The target is an NAD(P)-dependent dehydrogenase of the short-subunit alcohol dehydrogenase family, from Actinomycetes.

Target sequence, possibly one domain of the protein: MGDGGRIISISSGVGTRTGFAGMAYYAATKSALEGLSKGAARDLAHRGITVNVIQPGFINTEMNPEDSPYAEMFLATTAIDRFGRPEETAAGVVFLASPEASYVTGAILPIDGGYGA

Starting minibinder, 68 residues: LENRLVEVEIDAVRNVVRVRIDGLEAVVPVASGFDNLVIMIDDDGVSVLDHDTGEAITKPMEQFRPPQ

Predicted structure:
Amino acid sequence: MGDGGRIISISSGVGTRTGFAGMAYYAATKSALEGLSKGAARDLAHRGITVNVIQPGFINTEMNPEDSPYAEMFLATTAIDRFGRPEETAAGVVFLASPEASYVTGAILPIDGGYGA
Amino acid sequence: LENRLVEVEIDAVRNVVRVRIDGLEAVVPVASGFDNLVIMIDDDGVSVLDHDTGEAITKPMEQFRPPQ
Repeated sequence: MGDGGRIISISSGVGTRTGFAGMAYYAATKSALEGLSKGAARDLAHRGITVNVIQPGFINTEMNPEDSPYAEMFLATTAIDRFGRPEETAAGVVFLASPEASYVTGAILPIDGGYGA
Repeated sequence: LENRLVEVEIDAVRNVVRVRIDGLEAVVPVASGFDNLVIMIDDDGVSVLDHDTGEAITKPMEQFRPPQ
């Protein structure tokens, strides 16, 4: 990784985990990734490298299709009444990779239709 | 990446990440899906790391090609 680069993590904990045990594991995983990303942002800032995390919500993909029997339950938790599209996550990657995002580092960016709000 | 146009496509049908830098494209296959990736982009190219497996695929800039 050379100077002036971009490190962009896409990290969703909303996969197939459910129940009490899934909640604790999910929370620990998110907190660890957030800490690692923020630490890397500080460590790499002197090289002009930004480090950020995108947290997608429910995305219409093969792994989590909109026609799933769980889709209505998932949509009950989001403000925007639909699954996101992969290109909506990609738009965040494009922004964070751009020169205009040079002051954005150590950030967590939800692209989740309001799920985490 | 100063003054460069960067485009990213997440292609869930073909299980690839497509990265374009100034119109030249790299296609990076993804084995475990798109919800646990690290995408690293700079003037030398792109690397995509799969968090679940720890595997990384690197496409250096000289491997970028015009898209079809």

The target site centres on a strand (R6 to S11), its flanking loops and a helical face (P86 to A97). All structures and shifts in binding here come from computation, not experiment. Each candidate makes one change to the working design, the best binder so far, and is compared with it.

## Candidate 1

Problem: Binder D42, in strand 4, rests against target M1 and hydrogen-bonds to the backbone of target G2. With D42L, would you expect a stronger or weaker binder?

Solution: Neither; predicted binding is comparable, so D42 stays. Leucine meets target I49 instead, while binder D43 reaches target D3 and binder M40 leaves target M1. These exchanges may cancel out.

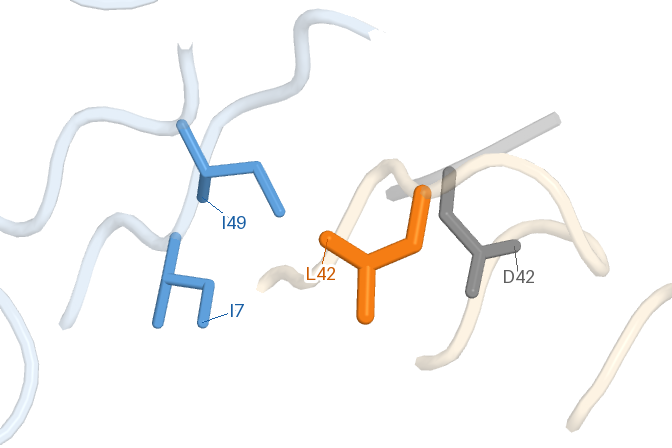
D42L near target I7 and I49, with the old binder overlaid on the new pose (old side chain gray, new orange, target residues blue). Only one of the repeated predictions is pictured each time, with dashes for its possible hydrogen bonds; a bond that most other predictions lack is treated as absent in the text.

## Candidate 2

Problem: Binder loop residue E2 has no lasting target contact. Predict the consequence of E2V for target engagement.

Solution: No change in engagement is predicted, and E2 remains. Valine finds no stable partner either. Binder L1 gains a backbone hydrogen bond with target G4, while binder M40 loses target M1.

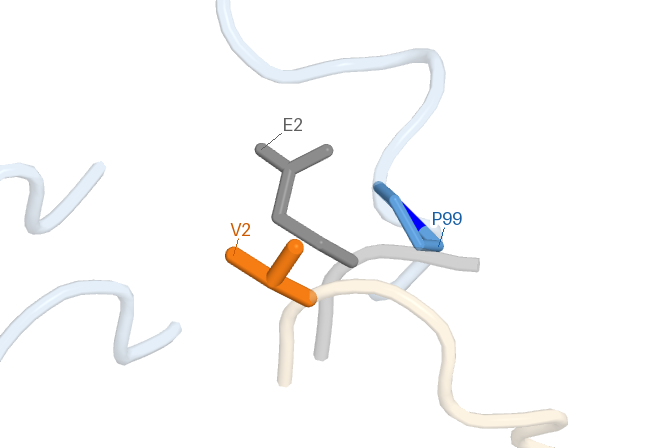
E2V beside target P99.

## Candidate 3

Problem: Binder I41, in strand 4, shares a backbone hydrogen bond with target R6. What's the binding verdict on I41N?

Solution: Unfavorable: weaker predicted binding, so the change is dropped. The bond survives, and binder D52 gains a salt bridge with target R17, so the contacts don't explain the loss. A polar amide may suit this spot near target A97 poorly.

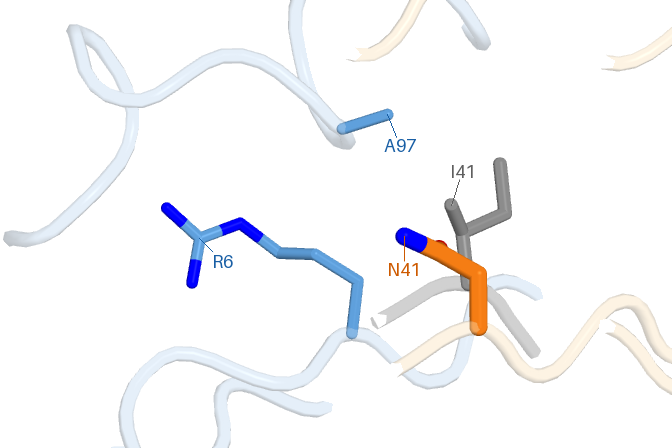
I41N with target R6 and A97.

## Candidate 4

Problem: Binder loop residue D35 lies against target S12, their backbones hydrogen-bonded. Would D35N make a stronger or weaker binder?

Solution: Neither; modelled binding is much as before, and D35 is kept. Asparagine makes the same contacts, suggesting that the negative charge matters little.

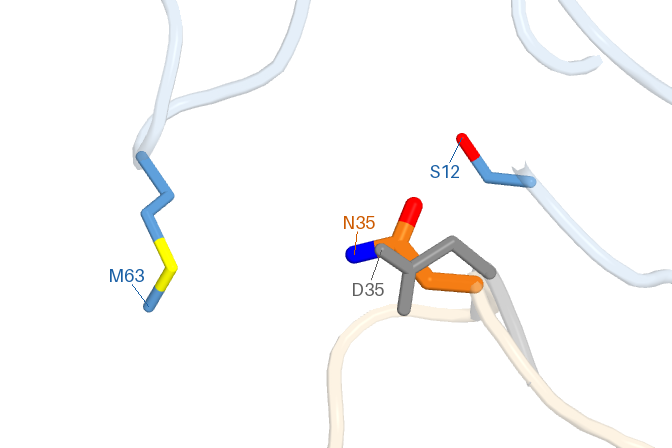
D35N with target S12 and M63.

## Candidate 5

Problem: Binder A31 sits in a loop without consistent target contact. Predict how A31S affects engagement.

Solution: Engagement is expected to hold level, so A31 stays. Serine also lacks a partner. Binder M40 and D42 lose their contacts with target M1, and D42 its bond to target G2, which suggests these contribute little.

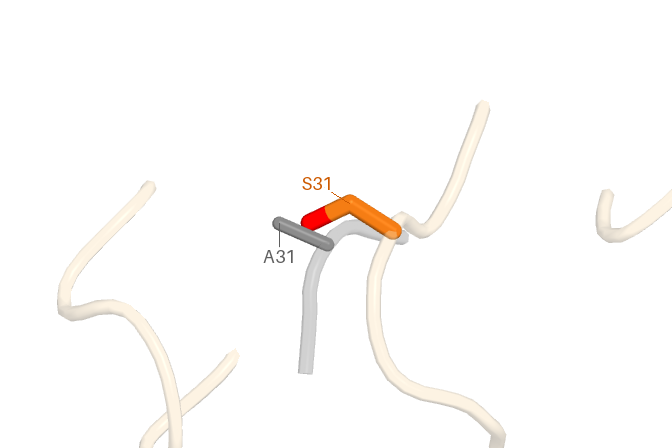
A31S, with no target residue near enough to draw.

## Candidate 6

Problem: Binder I39, in strand 4, pairs its backbone with target I8. What's the verdict on I39L?

Solution: Favorable: stronger predicted binding, and I39L enters the working design. Leucine keeps the hydrogen bond and also nestles against target I10. Moving the side chain's branch farther from the backbone probably improves the hydrophobic fit.

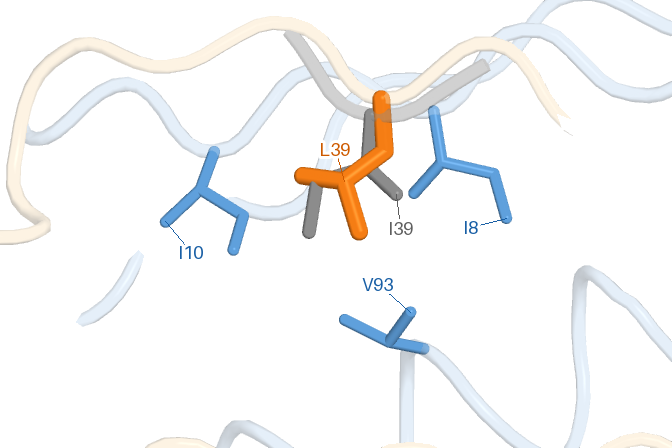
I39L among target I8, I10 and V93.

## Candidate 7

Problem: Binder M40, in strand 4, leans on target I7. If M40W were made, would you call the result stronger or weaker?

Solution: Neither; computed binding is similar, so M40 remains. Tryptophan also lies against target I7, and its larger ring apparently adds nothing useful.

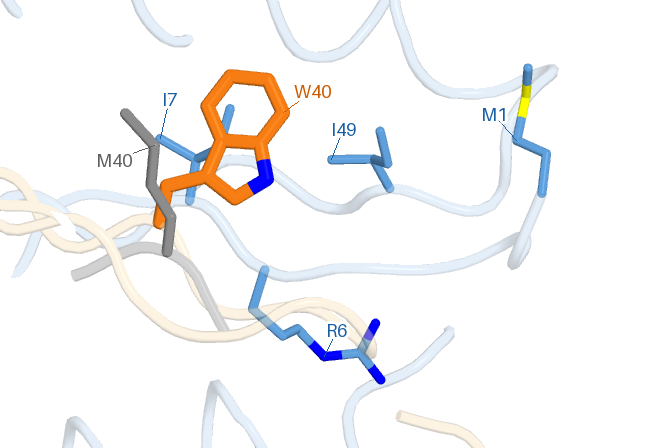
M40W with target M1, R6, I7 and I49.

## Candidate 8

Problem: Binder V38, in strand 4, only grazes target I7, I8 and S9. Predict the consequence of V38T.

Solution: Stronger engagement is predicted, and V38T joins I39L in the working design. Threonine hydrogen-bonds to target S9. It resembles valine in shape but has a hydroxyl in place of a methyl, which likely suits this polar neighbour.

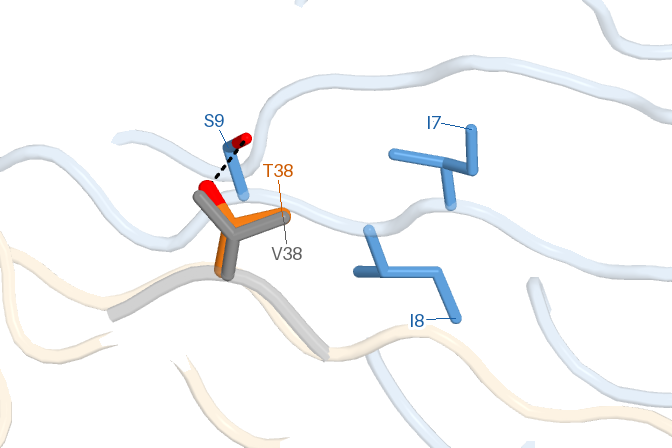
V38T alongside target I7, I8 and S9.

## Candidate 9

Problem: Binder I10, in strand 1, sits against P86, T89 and A90 of the target helix. What's the binding verdict on I10V?

Solution: Unfavorable: modelled binding weakens, and the change is discarded. Valine touches target A90 and V93, giving up P86 and T89. Binder V6 loses target A97, binder A12 loses target T61, and binder N36 loses its backbone bond with target I10. The shorter side chain probably underfills the space against the helix.

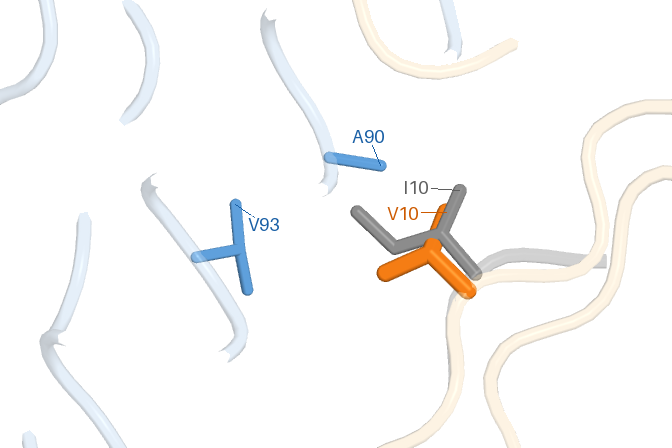
I10V near target A90 and V93, with the old binder overlaid on the new pose.

## Candidate 10

Problem: Binder V6, in strand 1, contacts target A97. Would V6I give a stronger or weaker binder?

Solution: Weaker, by prediction, so V6 stays. Isoleucine still meets target A97, leaving no lost contact to blame. Its extra carbon may crowd an already snug fit.

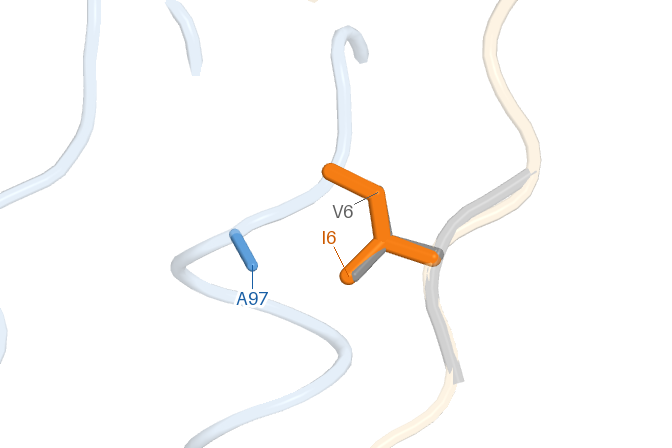
V6I beside target A97.

## Candidate 11

Problem: V6M places a longer, unbranched side chain where binder V6 meets target A97. Predict the consequence for engagement.

Solution: Weaker engagement is expected, and valine is again retained. Methionine keeps the contact, but binder A12 parts from target T61. Both larger residues fare worse despite their different shapes, which points to limited room.

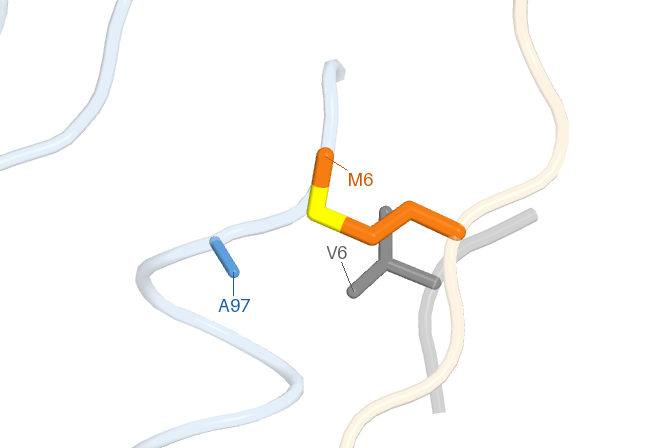
V6M beside target A97.

## Candidate 12

Problem: In the working design, binder loop residue E2 just brushes target P99. What's the verdict on E2D?

Solution: Indifferent: no real change in predicted binding, so E2 stays. Aspartate brushes the same proline, and binder A12 loses target T61. Together with E2V, this suggests a peripheral position where neither charge nor length counts for much.

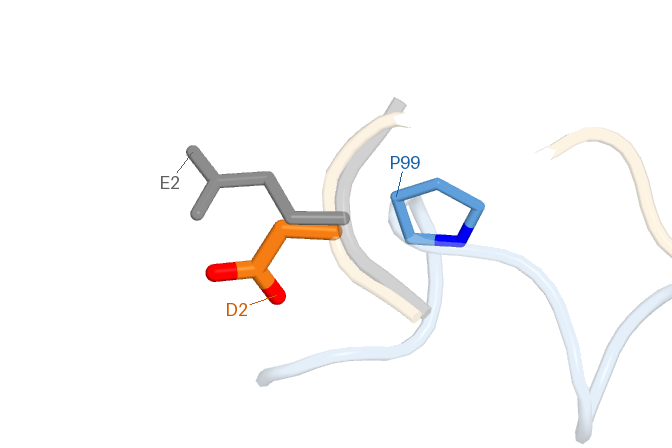
E2D near target P99.

## Candidate 13

Problem: Binder E7, in strand 1, makes glancing contact with target V94. With E7R, would you expect stronger or weaker binding?

Solution: Weaker in the model, so the change is set aside. Arginine has no settled target contact, and binder V6 and A12 lose target A97 and T61, respectively. Its bulk or positive charge may indirectly disturb how the strand sits.

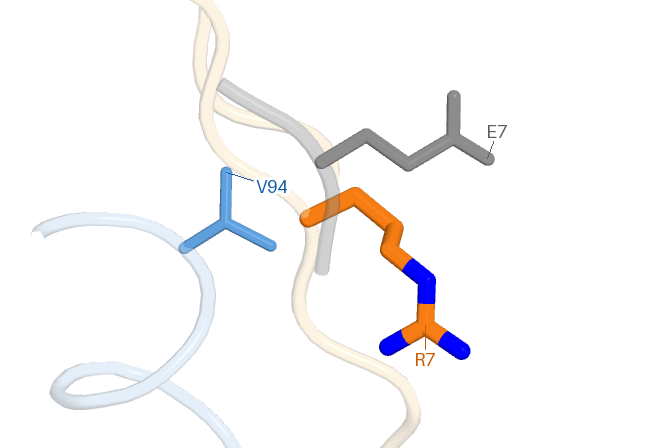
E7R near target V94.

## Candidate 14

Problem: Binder I41 still pairs with the backbone of target R6. Predict the consequence of I41D.

Solution: Far weaker engagement is predicted, and I41 remains. The backbone bond persists, so the contacts alone offer no explanation. With asparagine worse and aspartate far worse, the likely cause is a nonpolar environment, where burying a charge costs more than burying an amide.

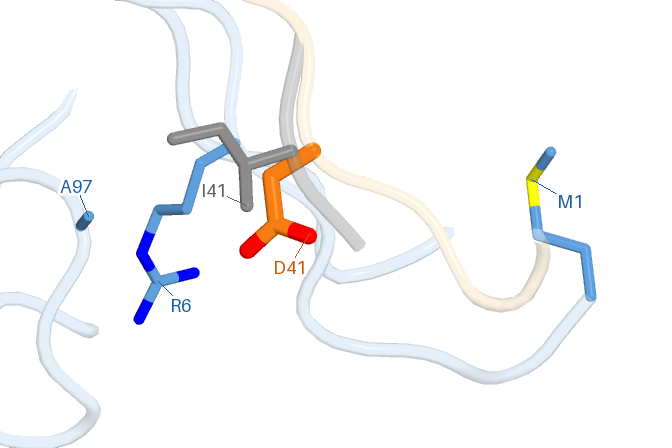
I41D with target M1, R6 and A97.

## Candidate 15

Problem: Binder L39, midway along strand 4, shares a backbone hydrogen bond with target I8. What's the binding verdict on L39P?

Solution: Very unfavorable: far weaker predicted binding, so L39 is kept. The binder can no longer be placed reliably on the target. Proline lacks a backbone amide hydrogen and fits strands poorly, so it probably breaks the pairing.

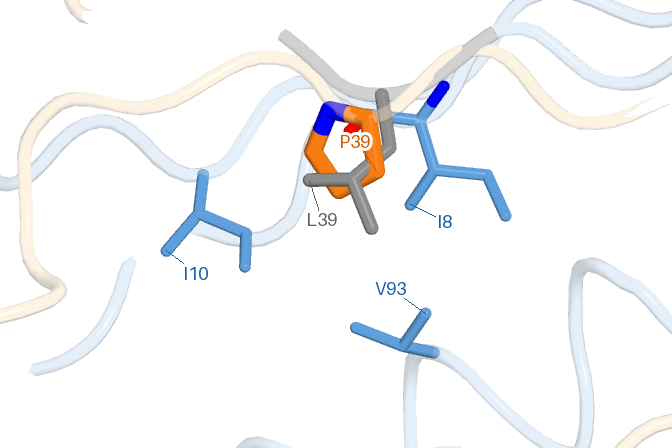
L39P with target I8, I10 and V93.

## Candidate 16

Problem: Binder I10 rests on target P86, T89 and A90. If I10F were made, would the binder be stronger or weaker?

Solution: Stronger, as computed, and I10F joins the working design. Phenylalanine keeps those helix contacts and reaches the target's own I10, although binder A12 loses target T61. The trend from valine through isoleucine to phenylalanine suggests a roomy hydrophobic pocket between the target's helix and strand.

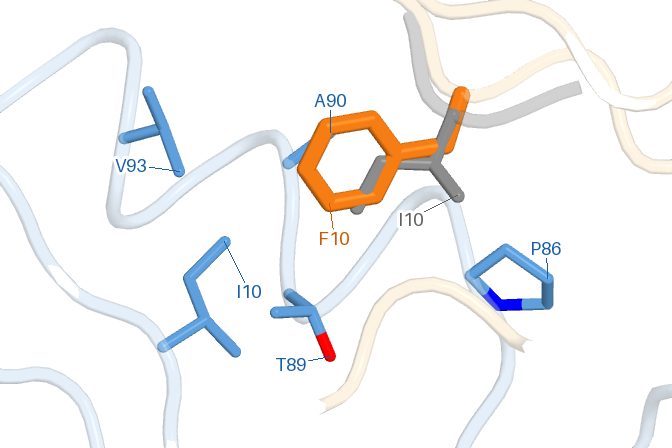
Binder I10F among target I10, P86, T89, A90 and V93.

## Candidate 17

Problem: Binder N36, in strand 4, forms a backbone hydrogen bond with target I10. Predict the effect of N36S on engagement.

Solution: No real shift is predicted, and N36 stays. Serine loses that bond and only skims target I10 and R17. The rest of the strand pairing may be enough to compensate.

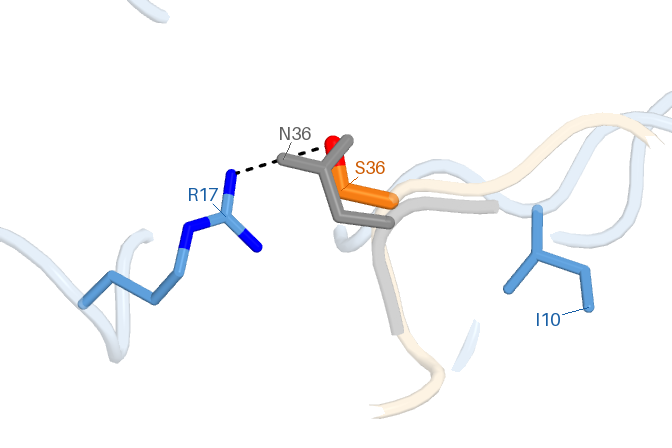
N36S with target I10 and R17.

## Candidate 18

Problem: Binder E7, in strand 1, still lightly touches target V94. What's the verdict on E7S?

Solution: Indifferent: computed binding is about the same, so E7 remains. Serine makes the same faint contact. The negative charge seems dispensable, so the E7R result probably reflects what arginine introduces.

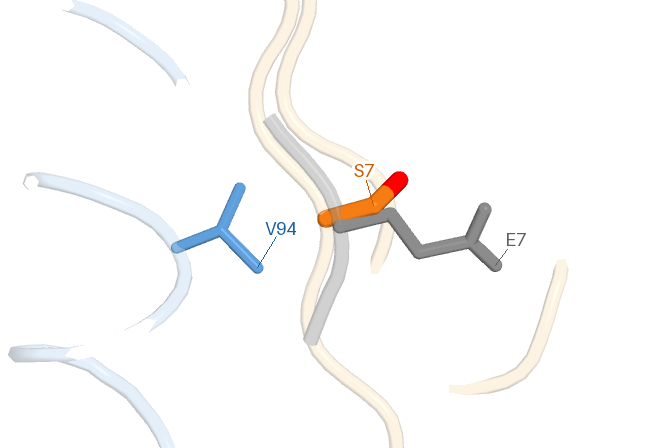
E7S near target V94.

## The overall best design

The best design carries I10F+V38T+I39L and is predicted to bind far better than the starting one.

Final sequence: LENRLVEVEFDAVRNVVRVRIDGLEAVVPVASGFDNLTLMIDDDGVSVLDHDTGEAITKPMEQFRPPQ

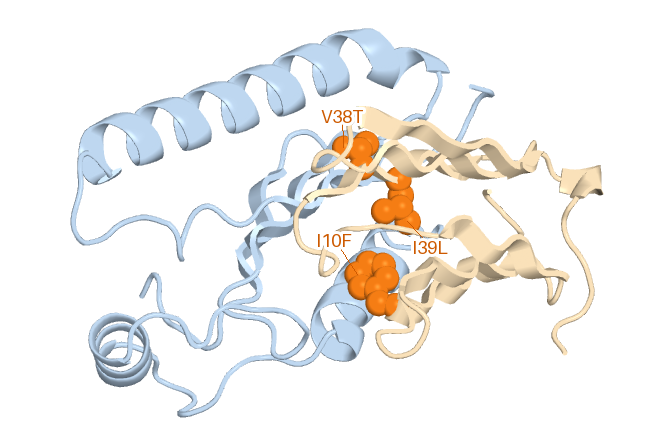
The final complex, with the target pale blue, the binder pale orange and side chains that differ from the start as orange spheres.

## What this target wants

The predictions favor a binder that pairs with the target's strand and covers the adjacent helix. Binder positions 35, 36, 37, 39 and 41 supply backbone hydrogen bonds along target S12, I10, I8 and R6. Within this stretch, the favored side chains are threonine at 38, offering a hydroxyl to target S9, and hydrophobic leucine at 39 and isoleucine at 41.

Against the helix, the predictions favor nonpolar residues sized to fit: a large phenylalanine at binder position 10 and a compact valine at 6. Binder V8 covers target V93 and V94 between them, though alternatives there are untested.

Binder positions 2, 31, 35, 36, 40 and 42 tolerate the changes tried without predicted gain. The predictions argue against shrinking position 10, enlarging 6 or placing arginine at 7 or asparagine at 41, and most strongly against aspartate at 41 or proline at 39.